Mutating a minibinder against a bacterial NmrA-like protein

Our target is a bacterial NmrA-like domain-containing protein.

Target sequence: MRDTILVTGGTGKTGRRIVQQLEARAIPVKAASRTTNAPNRVRFDWYDATSFVAALKDVRSVYLIAPADTVESLDAMRPFLEQAIAAGVERFVLLSSSSIEQGGPLMGQVHEWLAQQSVPYTVLRPSWFMQNFSESQHLMGICHADMIRSATDDGKVGFIDAEDIATVAVEALTDPNFSHTELILTGPAAISYDEVAQIVSDAIGRPISHKRLDARKLGEMFREMGVAADFADVLVQLDIAISEGVENRTTDNVHTVTGREAGSFEAFAQREAAVWKVES

Starting binder sequence: MSDEEKAKEEIYGYLVFLREYHVLPDATFNMEVPLSKNRIVDVKAKTKYLGDDDYSIKVEIKDD

Co-folded model of the target and the binder:
């Protein structure tokens, strides 16, 4: 009997939260990893088909995070997806982005491919993660420099808590009658990076500012990091798009799926305050 | 945290961000790193992606 959920990207921001939520509900779960250095993991490598059989054993539903090392997401993922369908997987849940439509680049190609199959699927399209400030590119600036740097100007974003993404994903992975094929996920309010800085300041009792970069300087930073010029331009364009209002929206989809309101940035900041408080 | 440790953590945060957009600089590069409110330094970094969320990161801080 197939009863297990396979979580690819099981150590990342959403994947680890999905694993934790499934375990708390006593639902069988395998966290995929290129290594097997934890007891609840299965070895999985997109480029090694010999890893697919064990990963797919007893699996009913799969959470998909595309491999990070290529822009040709569908080409990398298709061998596994075809084998998963042949093995009888009953549902796929794909992590995409609010900036990537069906048929677009990266996960948009995987989205389009899944839509042509007979297997149920849901594509999650979250806005920017609140965890960018507690776990990735903005963390150390807050901790050690009292600043958040961006080229977003006054642009607003419906930042989403990765915990809420995980809760929606768990519902899609576990409910056999889940009917949504695509969900744009946001938090409850669209806020600017100035507002983020103020919310963080209030949570930790220390002033944090938003340092506004121009787009050229941001692009120079990425190119100096060895990012190819075309990719550097794409990354800069993400902040430009925010400055132009592209992410200035909210949806009710967290509430629609879970029955609960999406967590606010304020609630997130209060919860994560200790991460930003450093010894003076 | 030493200046070197702060620099590695700043670089790690950007590598996680870049990986989420399928950009994985497996190379030597330079980056401005804010070590404190009033101190931004140039850092030369050498990185290698090791899978999952793991990187090898070596840094040289350029005091200039």
């Amino acid at each position: 009997m197939r009863d297990t959920i396979l979580v690819t990207g099981g150590t990342g921001k959403t994947g680890r939260r999905i694993v934790q939520q499934l375990e708390a509900r006593a639902i069988p779960v395998k966290a995929a990893s290129r290594t097997t250095n934890a007891p609840n993991r299965v070895r999985f490598d997109w480029y090694d088909a010999t890893s697919f059989v064990a990963a797919l054993k007893d699996v009913r539903s799969v959470y998909l995070i595309a491999p990070a090392d290529t822009v040709e997401s569908l080409d990398a993922m298709r061998p596994f997806l075809e084998q998963a369908i042949a093995a009888g997987v009953e549902r796929f849940v794909l992590l995409s982005s609010s900036s990537i439509e069906q048929g677009g680049p990266l996960m948009g190609q995987v989205h389009e491919w899944l839509a042509q199959q007979s297997v149920p699927y849901t594509v999650l399209r979250p806005s920017w993660f609140m965890q960018n400030f507690s776990e990735s590119q903005h963390l150390m600036g807050i901790c050690h420099a009292d600043m958040i740097r961006s080229a977003t100007d006054d642009g607003k974003v419906g930042f989403i808590d990765a915990e809420d993404i995980a809760t929606v994903a768990v519902e899609a992975l576990t409910d056999p009658n889940f009917s949504h094929t695509e969900l744009i996920l946001t938090g409850p309010a669209a806020i600017s990076y100035d507002e983020v800085a103020q919310i963080v300041s209030d949570a930790i009792g220390r002033p944090i500012s938003h340092k506004r970069l121009d787009a050229r300087k941001l692009g120079e930073m990425f190119r100096e990091m060895g990012v190819a010029a075309d990719f550097a331009d794409v990354l800069v364009q993400l902040d430009i798009a925010i400055s132009e209002g592209v992410e200035n929206r909210t949806t009710d989809n967290v509430h629609t799926v879970t029955g609960r309101e999406a967590g606010s940035f304020e609630a997130f900041a209060q919860r994560e305050a200790a991460v930003w408080k450093v010894e003076s | 945290m030493s200046d070197e440790e702060k620099a590695k953590e700043e670089i790690y945060g950007y590598l996680v961000f870049l990986r989420e957009y399928h950009v994985l600089p497996d190379a030597t590069f330079n980056m401005e790193v804010p070590l404190s409110k009033n101190r931004i330094v140039d850092v030369k970094a050498k990185t290698k992606y090791l899978g999952d969320d793991d990187y090898s990161i070596k840094v040289e801080i350029k005091d200039d």

Every structure and outcome here is a computed prediction, and none has been measured in an experiment.

We begin with E9→I, L18→M and G51→A. In the binder's helix, E9 rests on target M140 and L18 on target F222, M225 and V227, while G51, in a strand, grazes target R34. The variant scores far below its parent, the starting design. It has no reliable bound structure, so we cannot trace the loss to any one mutation.

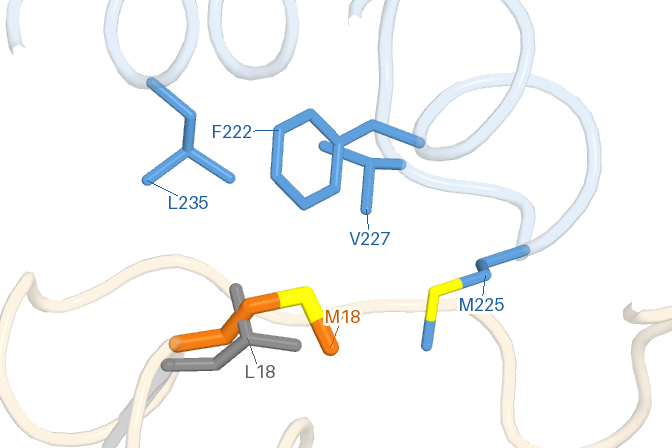
Binder L18→M beside target F222, M225, V227 and L235, with the old side chain gray, the new one orange and the target residues blue. Only one of the repeated predictions is pictured each time, with dashes for its possible hydrogen bonds; the discussion ignores those that don't recur across predictions.

Next come two loop mutations, D26→A and D53→Y. Binder D26 has no steady partner, and D53 hydrogen-bonds to target T11. The modelled interaction gets much stronger, and this variant becomes the parent. A26 makes a backbone hydrogen bond with target M225, and nearby binder P25 and V23 gain contacts with target M225 and L235, respectively. Y53 only brushes target A68. Removing a charge may let the loop settle against this hydrophobic surface, though either mutation could contribute.

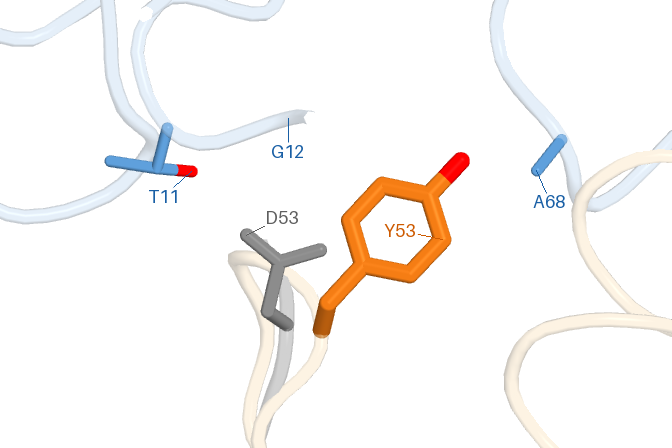
Binder D53→Y near target T11, G12 and A68.

Now take P25→I and K37→G. The proline lies on target M225, and the lysine, in another loop, skims target H144 through M147. The calculation strongly disfavors the pair, so we keep the parent. No dependable placement emerges. Both mutations give the backbone more freedom, which may unsettle the loops.

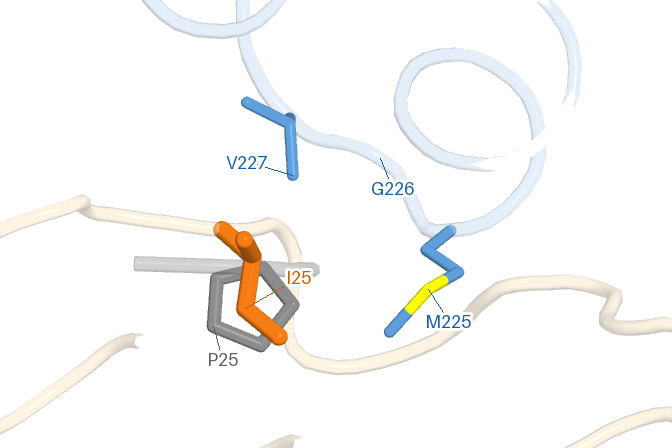
Binder P25→I beside target M225, G226 and V227.

What about G13→R with D52→G? Binder G13, in the helix, shares a backbone hydrogen bond with target Q137, while D52 touches target S33 and hydrogen-bonds to the backbone of target R34. This variant falls far below the parent. The binder shifts, R13 meets target L139, G52 has no steady contact, and the early helix loses its contacts with target M140, H144 and R149. Plausibly, backbones this close leave no room for arginine.

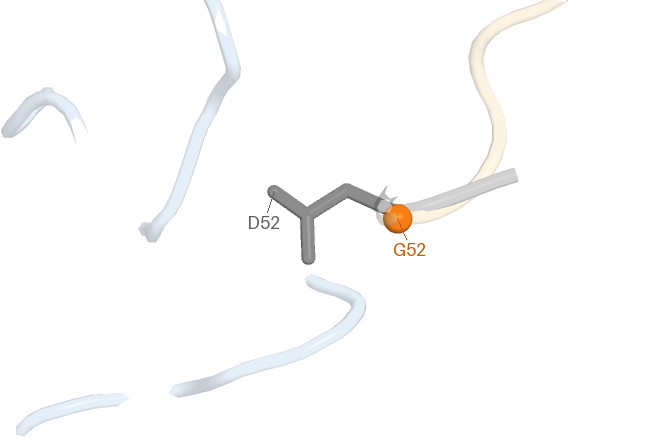
Binder D52→G, with the old binder laid onto the new pose and no target residue close enough to draw.

Our next variant carries Y14→Q, L18→Y and D52→E. Binder Y14 lies against target Q137 and M221, L18 against target F222, M225 and V227, and D52 against target S33 and R34. The modelled interaction gets much weaker. Q14 hydrogen-bonds to the backbone of target Q137 but gives up M221, Y18 trades target V227 for L235, and E52 makes only glancing contact. Binder G13 loses its backbone bond, and binder E10 its salt bridge to target R149, suggesting that the helix no longer seats as well.

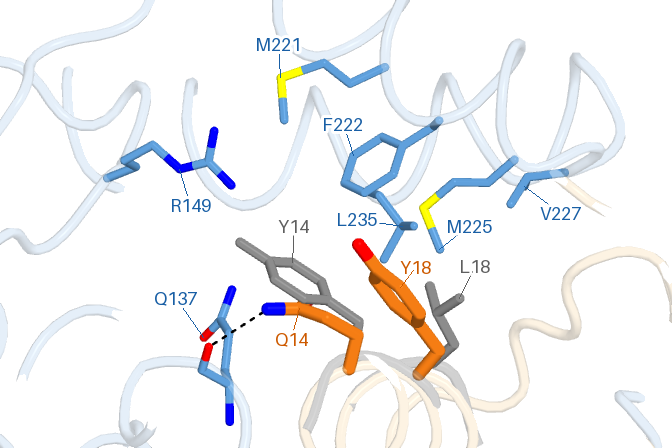
Binder L18→Y and Y14→Q among target Q137, M221, F222, M225, V227 and L235.

Consider F17→Q and D52→L. Binder F17 reaches from the helix to target W128, Q137, F222 and L235, and D52 bonds to the backbone of target R34. The result scores far below the parent, with no trustworthy complex to inspect. Putting a polar group among hydrophobic residues could be costly, and so could removing a hydrogen-bonding side chain from a polar site.

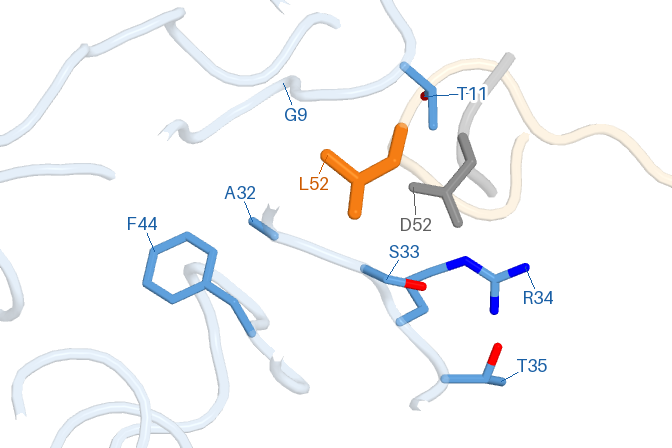
Binder D52→L near target T11, S33, R34 and T35.

We move to the rim with E32→R and K37→S. Binder E32, in a strand, just reaches target R149 and K217, and K37 skims target H144 through M147. The variant is strongly disfavored by the calculation. Both new residues remain in marginal contact, and binder Y14 even gains target F222, so the contacts do not explain the loss. Repulsion between the new arginine and target R149 is one possibility.

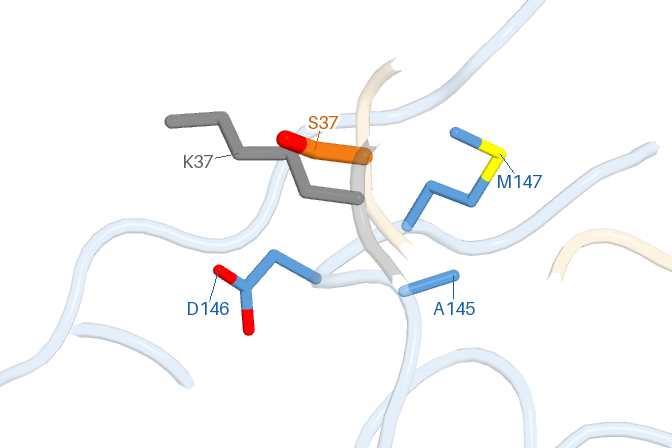
Binder K37→S near target A145, D146 and M147.

Now we combine Y14→W, R19→H and K37→P. Binder Y14 touches target Q137 and M221, R19 touches target A68, and K37 lies loosely by target A145 and its neighbors. The modelled interaction gets stronger, and all three mutations pass into the parent. W14 keeps the tyrosine's partners and adds target F222, H19 stays on target A68, and P37 settles onto target A145 and D146. Binder M1 also gains target M140. A broader ring and a stiffer loop may both help, but we cannot separate their effects here.

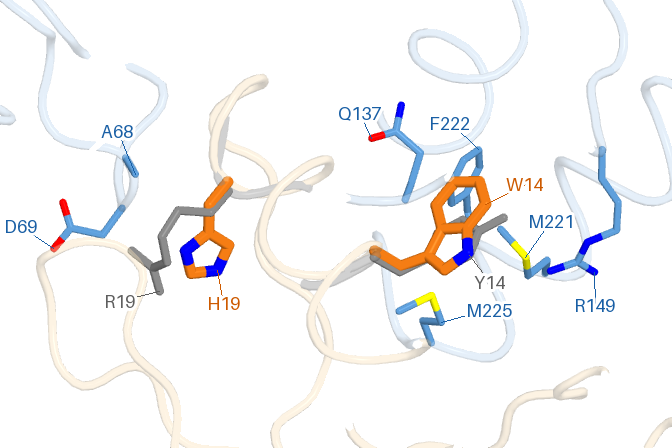
Binder Y14→W and R19→H with target A68, Q137, M221 and F222.

The next pair is Y21→H and L24→K. Binder Y21, at the end of the helix, sits against target W128, L235 and L238, and L24, in the following loop, rests on target D69. The calculation favors this variant, which becomes the parent. H21 keeps the same partners with a smaller ring. K24 still lies on target D69 and adds a hydrogen bond to its backbone, while binder D52 gains target T11. Lysine probably suits an acidic neighbor better than leucine does, although the histidine may share the credit.

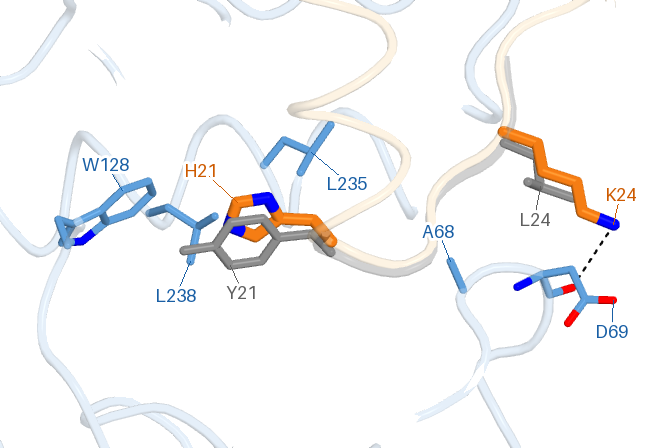
Binder Y21→H and L24→K with target D69, W128, L235 and L238.

Suppose two aromatic residues become leucine, F17→L and Y53→L. Binder F17 contacts target W128, Q137, F222 and L235, and Y53 by now lies on target T11 and G12. The variant scores about level with the parent, which we retain. L17 keeps only target Q137 and F222, and L53 hardly reaches the target. The lost packing seems dispensable, unless the two mutations offset each other.

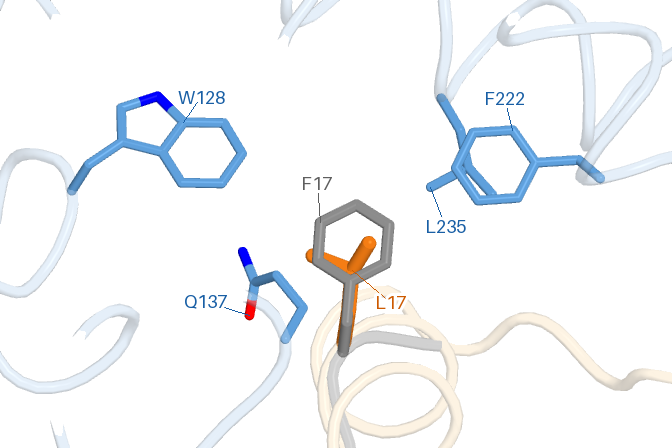
Binder F17→L beside target W128, Q137, F222 and L235.

Then we have E9→V, V16→H and V23→I. On the helix, binder E9 meets target M140 and V16 meets target S136, while V23, in the loop, nestles against target V227, F231 and L235. The modelled interaction gets weaker. Each position keeps its partners, and H16 adds target K13, though binder D52 loses target T11. Extra bulk at 16 or 23 may fit less comfortably, but the contacts give no clear cause.

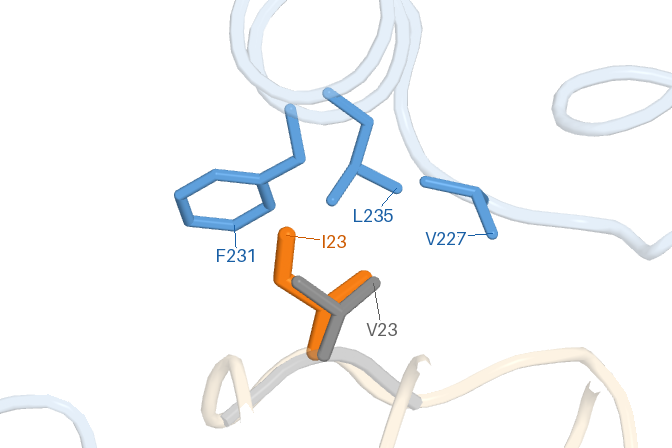
Binder V23→I against target V227, F231 and L235.

Here W14→Y restores the tyrosine, alongside E20→S. Binder W14 covers target Q137, M221 and F222, and E20, further along the helix, forms a salt bridge with target K13. This scores below the parent. Y14 fails to reach target F222, and S20 has no lasting contact. Losing either the aromatic packing or the charge pair could account for the drop.

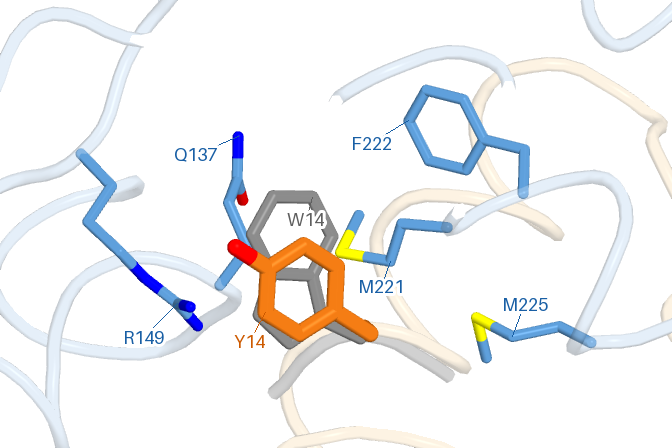
Binder W14→Y beside target Q137, M221 and F222.

We turn to L18→I and N30→T. Binder L18 fits against target F222, M225 and V227, and N30, in a strand, makes a backbone hydrogen bond with target E224. The calculation disfavors the variant. I18 loses target V227, and T30 loses the backbone bond. Both new side chains branch close to the main chain, which may disturb the local fit.

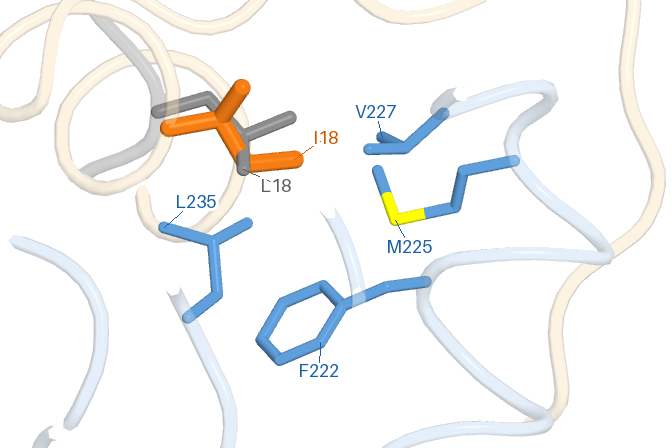
Binder L18→I near target F222, M225, V227 and L235.

F17→L appears again, this time with K6→H and P34→D. Binder F17 occupies its site by target W128 and F222, K6 in the helix leans on target H144, and P34 in a strand touches target A145 and R149. The modelled interaction becomes much weaker. H6 adds target M140 and D34 forms a salt bridge with target R149, but L17 retains only target Q137, and binder G13 loses its backbone bond. Since leucine was tolerated at 17 earlier, I suspect the other mutations or the combination. A new salt bridge need not make up for a disturbed helix.

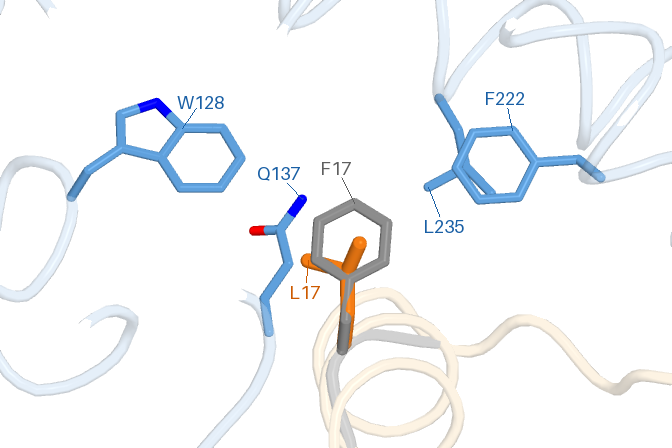
Binder F17→L in this variant, with target W128, Q137, F222 and L235.

Now try L18→K with D52→E. Binder L18 lies on target F222, M225 and V227, while D52 touches target T11 and hydrogen-bonds to target S33. The variant scores far below the parent. K18 keeps target V227 and bonds to the backbone of M225 but leaves F222, and E52 bonds instead to the backbone of target G9. Binder K24 and P25 lose their holds on target D69 and M225. A charge in this hydrophobic patch may displace the adjoining loop, and the longer acid could add to the cost.

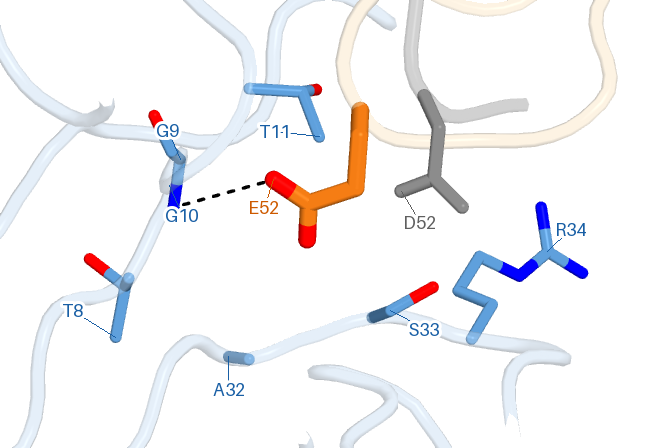
Binder D52→E near target G9, T11, S33 and R34.

Another variant pairs M1→R with W14→F. Binder M1, at the start of the chain, touches target M140, and W14 spans target Q137, M221 and F222. It is heavily disfavored by the calculation. R1 moves to target S280, and F14 only grazes target Q137, R149 and M225. Binder G13 loses its backbone bond, and L18 loses target V227. The smaller ring may support the helix less well, though the arginine could also be responsible.

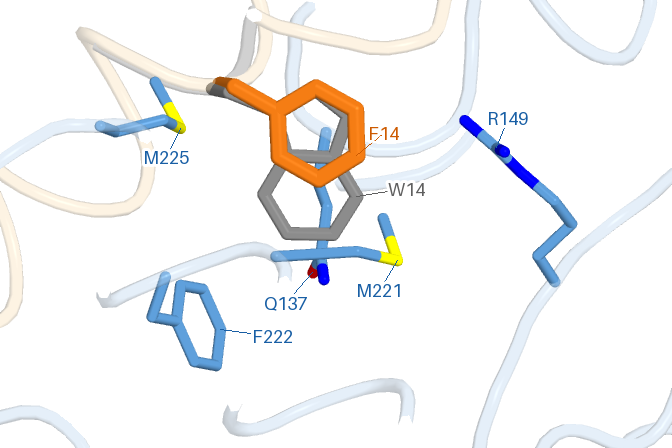
Binder W14→F among target Q137, R149, M221, F222 and M225.

Along the binder's first strand we have F29→Y, M31→D and S36→M. F29 and M31 both press on target M225, and S36 lightly brushes target H144 and A145. The modelled interaction gets much weaker. Y29 keeps its contact and M36 remains marginal, but D31 leaves target M225, as does binder L18. The likeliest culprit is a charge replacing part of the hydrophobic cover around that methionine, although no variant tests it alone.

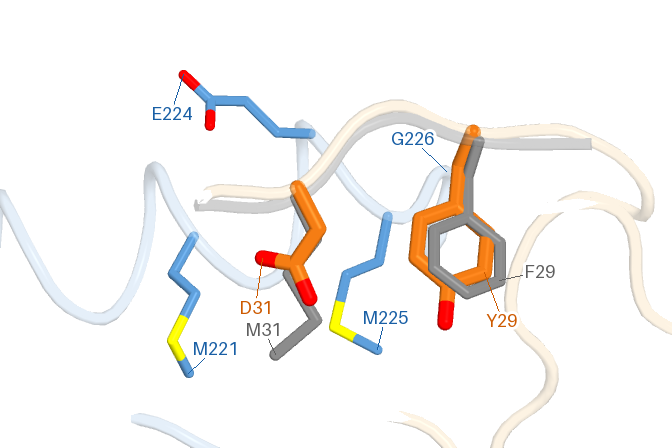
Binder F29→Y and M31→D beside target M221, E224, M225 and G226.

The best design overall is therefore the parent carrying Y14→W, R19→H, Y21→H, L24→K, D26→A, K37→P and D53→Y. It scores far above the starting design, and its interface is predicted with confidence.

Final binder sequence: MSDEEKAKEEIYGWLVFLHEHHVKPAATFNMEVPLSPNRIVDVKAKTKYLGDYDYSIKVEIKDD

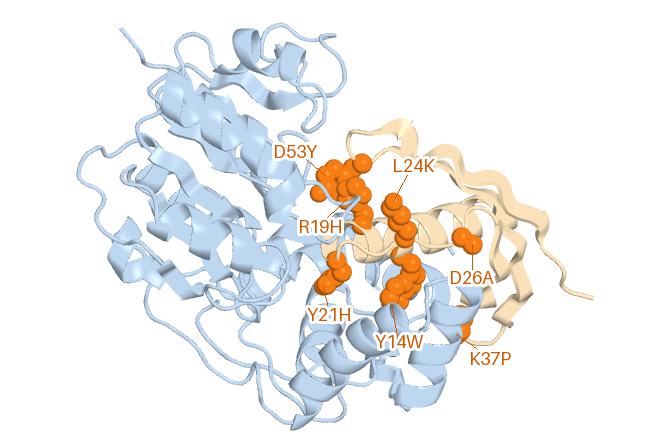
The whole final complex, with the target pale blue, the binder pale orange and the side chains that differ from the start as orange spheres.

So what does this target want? Mutations always came in groups, so the preference at each position is an inference. The predictions favor a helix that lays hydrophobic side chains on target W128, F222, M225, V227 and L235. On the binder, that means tryptophan at 14, phenylalanine or perhaps leucine at 17, leucine at 18 and a ring such as histidine at 21, followed by valine at 23. Binder P25, F29 and M31 surround target M225, with backbone hydrogen bonds from A26 and N30 alongside, and glycine at 13 lets the helix approach target Q137.

Around that core, the predictions favor matched polar partners: binder E10 with target R149, binder E20 with target K13, binder K24 with target D69, and the short binder D52 with target S33. Proline at 37 appears to suit target A145 and D146. They disfavor variants that put bulk at binder position 13, shrink the ring at 14, replace L18 or D52, loosen the loops, or bring a polar or charged side chain into 17 or 31.